Shaping a minibinder against desulfoferrodoxin

The target was desulfoferrodoxin from Actinomycetota, and the sequence used may represent just one domain of the protein. Its binding site combined a patch of beta strands with neighbouring loops, including a proline-rich tail.

Target sequence: MADAPTAGARLRNEATGVEVILVKAPTEPGLEIRPGGPVAIGKRYTCPACAAQALVVKPGAGELVCHDAVMELAQARPLPSSD

Starting binder, a helical design of 94 residues: SPEEERIIRQIRRLLRELIKRYKYKDAMENVGELVEEGHLKIAIVNIEAVIAHIENMVVKNAKKLSKKELEKYKELIIKLKQLLDLVKRLLAAQ

In silico complex, binder last:
């Protein structure tokens, strides 16, 4: 109800089919999935206000919202050099 | 440990191949970051999700895909399963 979700939690919006898993928990309740987007498989999105991170495990025509702002696509760091 | 270091090198080599030669480059870059950050259980979930997504997409679009495209997706699934095994082995070694 009023509790913020924790890291590892799964959130799903049935209307959009979007499902995410939290990598970093939000600081407050209210992170949700709304129609919009789309979001893409296997990408992480971050909250601009609190640095919550969500990983998209089922894509769809939805968007992630936290602190009343649309969550932003996280930039992946380059892989360390092999060899 | 030496075992963990060997597995990480194998993971990195396979990820570079996946990023260079196949679709879903951004997802594979994210898997790499999760592994380097030590989020191995989440990396496993990510890989499993990508495999399931590709399998579903191939089934839904089988009539629209050429033989060459189908073979490329099958190769990708095989390599993703190899990656999944490596990350699971890394998790078990810790």
């Amino acid at each position: 109800m009023a509790d913020a979700p924790t890291a590892g939690a799964r959130l799903r919006n049935e209307a959009t089919g979007v499902e995410v898993i939290l990598v970093k928990a939000p600081t407050e309740p209210g992170l949700e999935i709304r129609p919009g987007g789309p979001v893409a498989i296997g990408k992480r999105y971050t909250c601009p206000a609190c640095a919550a991170q969500a990983l998209v495990v089922k894509p769809g025509a939805g968007e992630l919202v936290c602190h009343d702002a649309v969550m932003e696509l996280a930039q992946a760091r380059p892989l360390p050099s092999s060899d | 440990s030496p075992e963990e270091e060997r597995i990480i090198r194998q993971i990195r080599r396979l990820l570079r191949e996946l990023i260079k030669r196949y679709k879903y480059k951004d997802a594979m870059e994210n898997v790499g970051e999760l592994v380097e950050e030590g989020h191995l259980k989440i990396a496993i979930v990510n890989i499993e999700a990508v495999i399931a997504h590709i399998e579903n997409m191939v089934v839904k679009n089988a009539k629209k895909l050429s033989k060459k495209e189908l073979e490329k997706y099958k190769e990708l699934i095989i390599k993703l399963k190899q990656l999944l095994d490596l990350v699971k082995r890394l998790l078990a070694a810790q």

The target's strands offered the hydrophobic I21, V23, L55 and V57, along with G42 and the positively charged K43 and R44. Its loops contributed I41, P59 and the tail stretch from A76 to P80. The binder's first helix lay against the tail, its second ran from target G42 and R44 towards the tail, and its third covered the hydrophobic strand residues.

All the structures and binding outcomes described here came from computation, and none was measured. Each step was made on the best design so far, the current lead, and mutations always refer to the binder.

The first step, L15R in the first helix, yielded a binder predicted to grip the target less firmly than the starting design. Leucine had rested against target L79, and arginine still did. Contacts appeared with target A76 and V23, but binder R16 lost its hydrogen bond to the backbone of target P80, and binder Y24 and A27 left target I41 and G42. A charged side chain was probably a poorer partner for the tail's leucine, and L15 stayed.

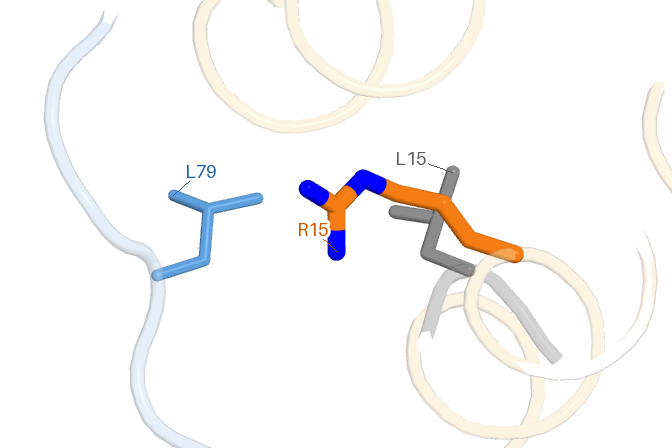
L15R beside target L79, with the old side chain in gray, the new one in orange and the target in blue. Each close-up shows one of several predicted models, with close polar atoms joined by dashes; the discussion ignores those that don't recur across predictions.

Where N30W was made in the second helix, predicted affinity fell sharply. Asparagine had lain against target R44 and formed hydrogen bonds with it and with the backbone of target G42. The variant could not be placed reliably on the target. A bulky indole presumably could not reproduce the bonding of a small amide, and the mutation was dropped.

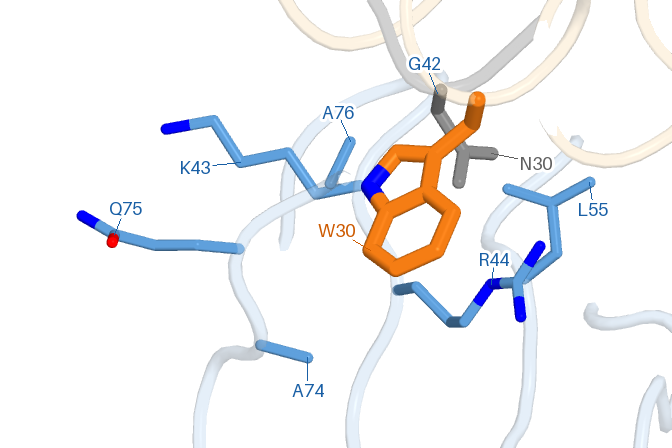
N30W with target G42, K43, R44, L55 and A74 to A76.

Upon A27E, E36F and E37K, all in the second helix, the complex was predicted to form far less readily. Binder A27 had touched target G42, binder E36 had met target P80, and binder E37 had made a salt bridge with target R44. No dependable bound arrangement emerged. Crowding at the glycine or repulsion between lysine and arginine could have contributed, but the mutations were not tested separately.

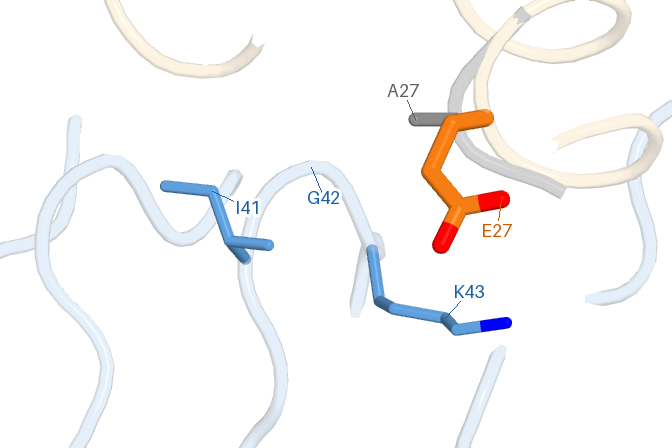
A27E with target I41, G42 and K43.

Given E33F in the second helix, binding was expected to be greatly improved. Glutamate had formed a salt bridge with target R44 and touched target A76 and R77, whereas phenylalanine lay against both arginines. An aromatic face can pair well with arginine's flat, charged end and its aliphatic stem, which may explain the gain even though binder E37 also lost its salt bridge. Elsewhere, binder L34 shifted from target R44 to V23, and binder R16 and I42 reached target L79 and I21, respectively. This variant became the current lead.

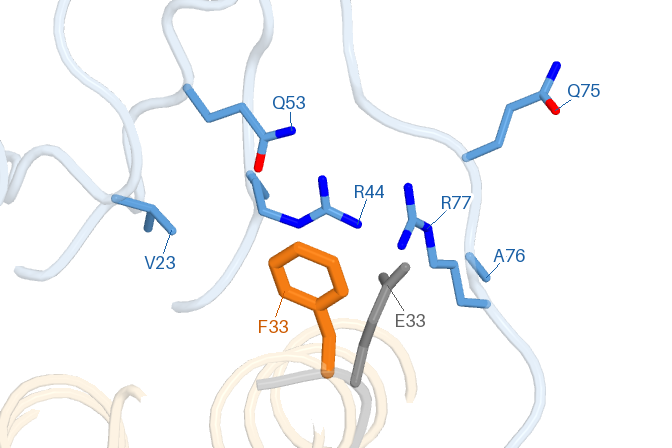
E33F among target V23, R44, Q53, A76 and R77.

With I42W in the third helix, computed affinity decreased steeply relative to the current lead. Isoleucine had sat on target I21 and V23. Tryptophan kept these partners and added target G8, while binder N46 gained a hydrogen bond to the backbone of target G42. However, binder L34 lost target V23, and binder R16 lost target L79. The large ring may have disturbed the fit of the other helices, so added contacts did not amount to a better interface. I42 was retained.

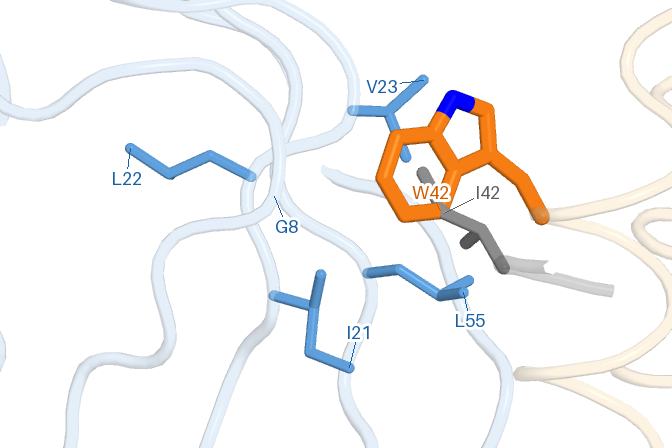
I42W with target G8, I21, L22, V23 and L55.

Versus the current lead, the variant carrying N30D, A49G and V50L was predicted to be much the weaker binder. In the third helix, A49 had rested on target V57, while V50 had only grazed target I41. The new complex was too uncertain to read. Aspartate lacks the amide hydrogens that binder N30 may have offered to target G42, and glycine removes a methyl group and tends to loosen helices. Either could have mattered, and the set was discarded.

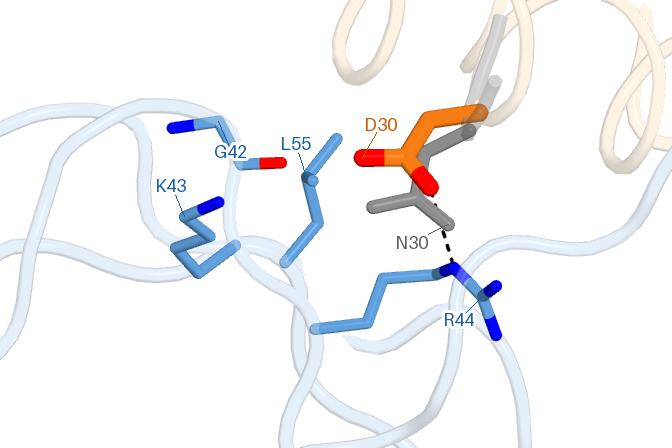
N30D with target G42, K43, R44 and L55.

H53E, further along the third helix, yielded a binder expected to hold the target less firmly. Histidine had contacted target I41 and P59, and glutamate did the same, so the contacts did not explain the loss. Possibly a ring suited these nonpolar loop residues better than a carboxylate did. Histidine stayed.

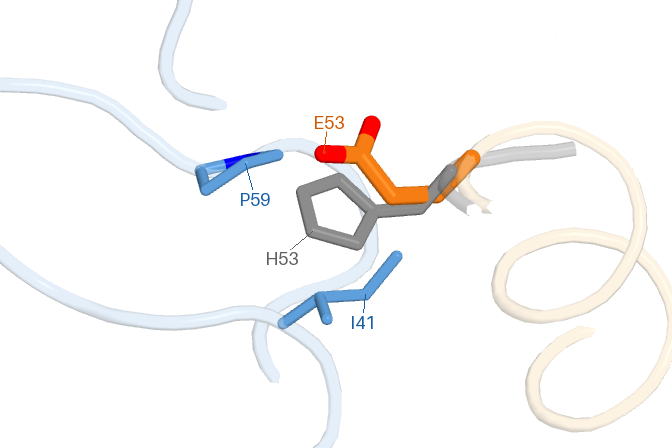
H53E with target I41 and P59.

Where R12W, N30Y and F33D were made together, modelled affinity dropped a long way. These replaced the binder's R12 contact with target P80, its N30 hydrogen bonds to target G42 and R44, and its aromatic ring against target R44 and R77. No trustworthy placement was found, and with so much altered at once, this step could not identify the cause.

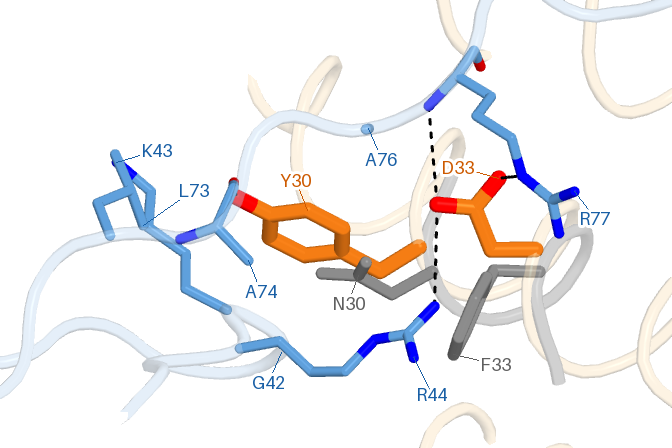
N30Y and F33D with target G42, K43, R44, A76 and R77.

Upon N30Y alone, the complex was again predicted to form far less readily. The asparagine had bonded to target G42 and R44 and also touched target L55, while tyrosine left the binder without a convincing position. This mutation was therefore sufficient for a large loss, although that did not clear its companions in the previous step. As with tryptophan, a large ring seemed unable to stand in for the compact amide.

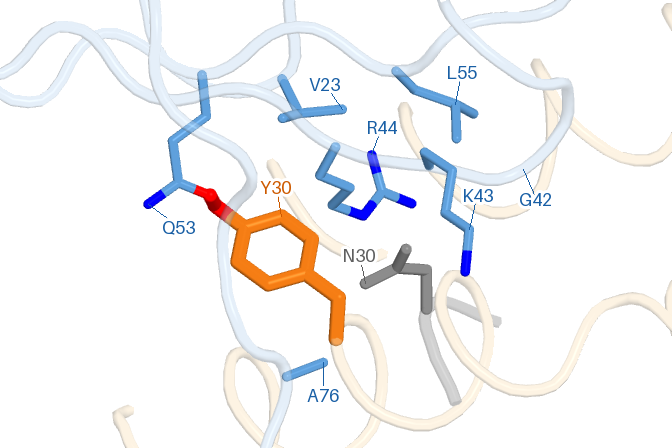
N30Y among target V23, G42, R44, Q53 and L55.

Given R12F in the first helix, the expectation was diminished binding. Arginine had leaned on target P80, whereas phenylalanine met target L79 instead, and binder E36 gained a salt bridge with target R77. Both new contacts looked chemically reasonable, so the cause was unclear, though leaving the proline may have been costly. The current lead still carried only E33F.

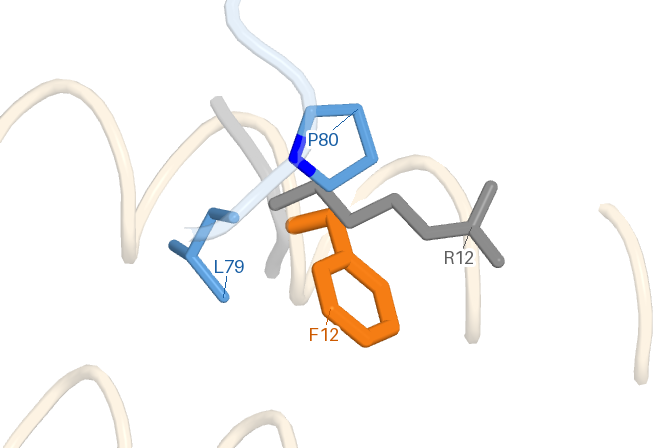
R12F with target L79 and P80.

With E29Y in the second helix, predicted affinity increased relative to the current lead. Glutamate had touched target A76, and tyrosine kept that contact while extending to target P78. Aromatic rings often sit well against proline and alanine, so tyrosine probably matched this part of the tail better than a charged group did. E29Y was carried forward alongside E33F.

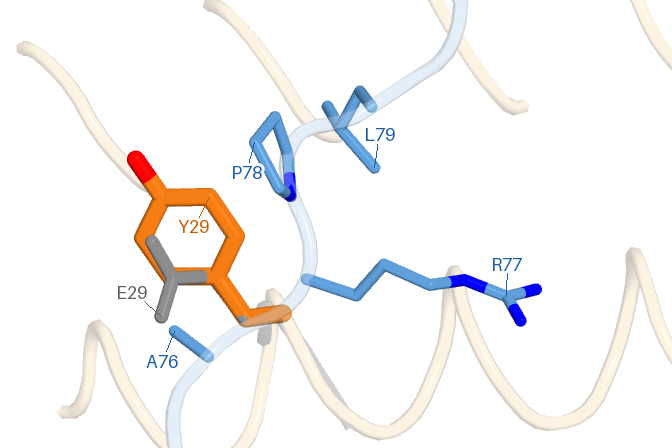
E29Y with target A76, R77, P78 and L79.

Versus this new lead, the F33D, A49I and V50I variant was modelled as a far weaker binder. It removed the ring beside target R44 and R77 and enlarged the binder residues facing target V57 and I41. No reliable complex remained to inspect. Lost aromatic packing and crowding under the third helix were both plausible causes, and none of the mutations was kept.

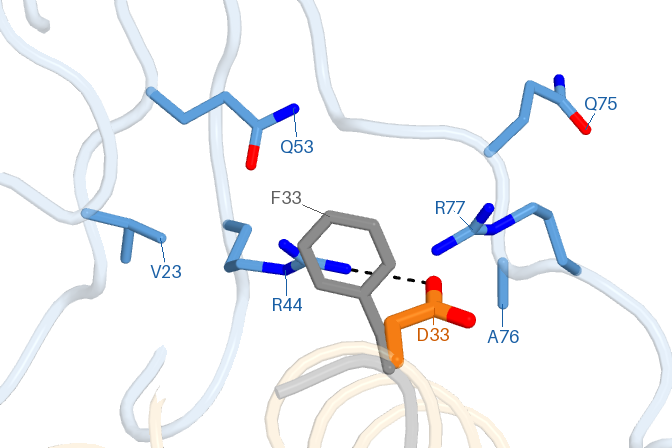
F33D with target V23, R44, Q53 and Q75 to R77.

N30L, E36T and A49V together yielded a binder predicted to grip far less firmly. Its position on the target was uncertain. Leucine is close to asparagine in size, but its side chain cannot form the hydrogen bonds to target G42 and R44, which suggested that size alone was not enough at binder position 30. The residues facing target P80 and V57 had also changed, however, so that reading remained tentative.

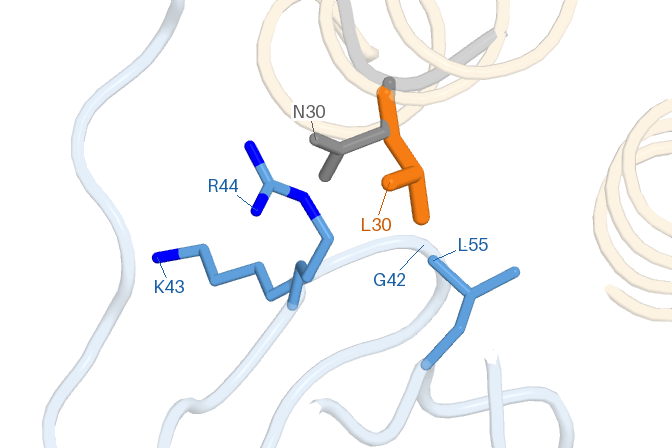
N30L, overlaid on the earlier design's pose, with target G42, K43, R44 and L55.

Where A27L, Y29G and I42R were made, computed affinity fell heavily. Again there was no credible bound structure. Leucine added bulk where alanine had met target G42, glycine removed the ring lying on target A76 and P78, and arginine brought a charge to the position facing target I21 and V23. Each was a possible liability, and the current lead stood.

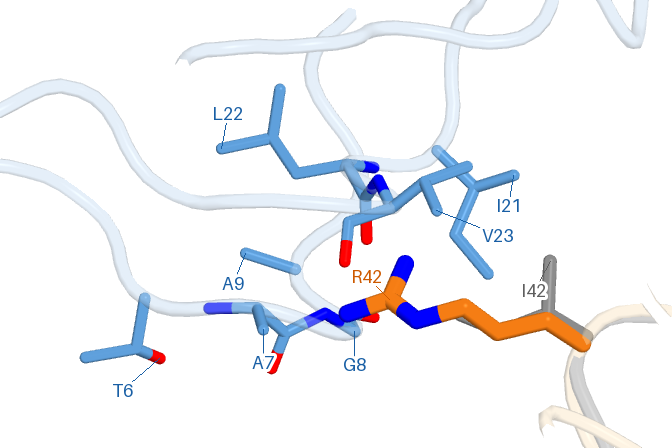
I42R, overlaid on the earlier design's pose, with target T6 to A9 and I21 to V23.

Upon R9K, N46L and E55K, the complex was predicted to form more readily. In the first helix, R9 had only brushed target D83, and lysine made no lasting contact. In the third, position 55 had no steady partner before or after. Binder position 46 lay on target L55 both as asparagine and as leucine, and binder V50 now settled against target I41. A better hydrophobic match from N46L was the likeliest explanation, but no variant isolated it. All three mutations entered the current lead.

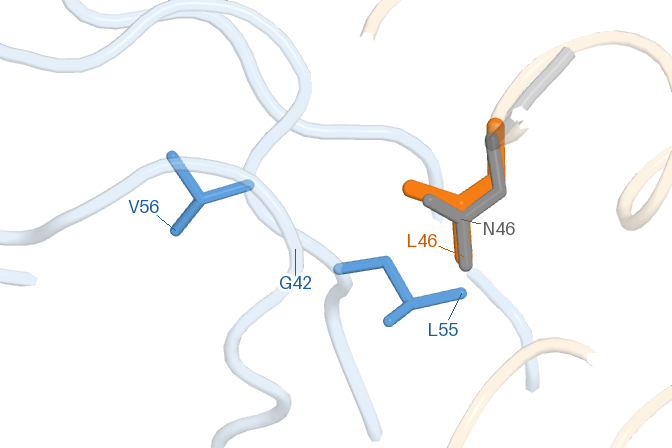
N46L with target G42, L55 and V56.

Given F33D alone, binding was expected to be diminished. Phenylalanine had covered target R44 and R77, whereas aspartate touched target A76 and R77 and hydrogen bonded to the latter's backbone. Binder E37 regained its salt bridge with target R44, and binder L46 reached target G42, but binder A27 and N30 lost their packing against target G42 and R44, respectively. The new polar interactions apparently did not make up for the ring, and F33 stayed. The loss was milder than in the earlier combinations containing F33D, hinting that the other mutations had added harm, although the lead had changed in between.

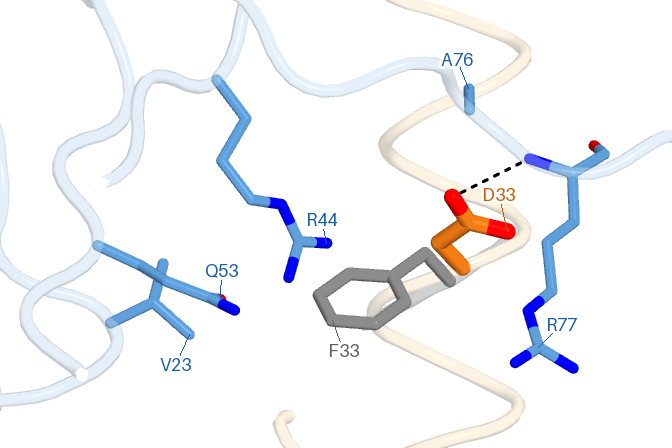
F33D with target V23, R44, Q53, A76 and R77.

The best design overall carried R9K, E29Y, E33F, N46L and E55K. It was predicted to bind far better than the starting design, and its interface was modelled with confidence.

Final binder sequence: SPEEERIIKQIRRLLRELIKRYKYKDAMYNVGFLVEEGHLKIAIVLIEAVIAHIKNMVVKNAKKLSKKELEKYKELIIKLKQLLDLVKRLLAAQ

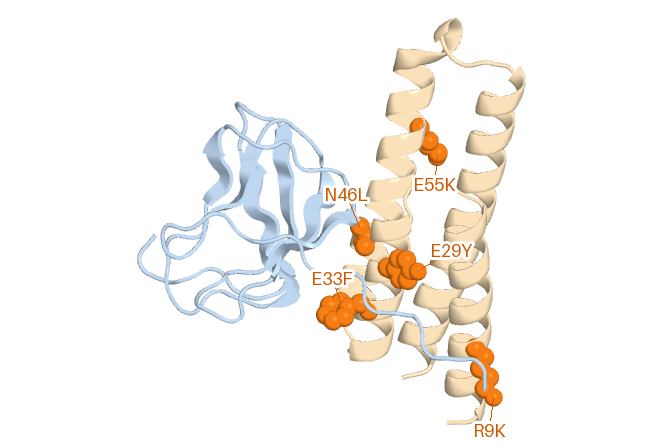
The final complex, with the target in pale blue, the binder in pale orange and the side chains that differ from the start as orange spheres.

For this target, the predictions favored a small polar anchor surrounded by aromatic and aliphatic packing. The anchor was binder N30, hydrogen bonded to target G42 and R44, and every variant that replaced it fared far worse, although only tryptophan and tyrosine were tried alone. Nearby, rings were preferred to acids, above all binder F33 against target R44 and R77, and also binder Y29 beside target A76. On the third helix, the favored design placed modest hydrophobic side chains over the strands, with I42 on target I21 and V23, L46 on target L55 and A49 on target V57, though the last two were tested only in combinations. It also kept binder H53 against target I41 and P59, and binder L15 and R12 against target L79 and P80.

The predictions argued against large rings at binder positions 30 and 42, acids at 33 and 53, arginine at 15 and phenylalanine at 12. Aromatic side chains helped at particular positions, so each had to be matched to the piece of target surface it faced.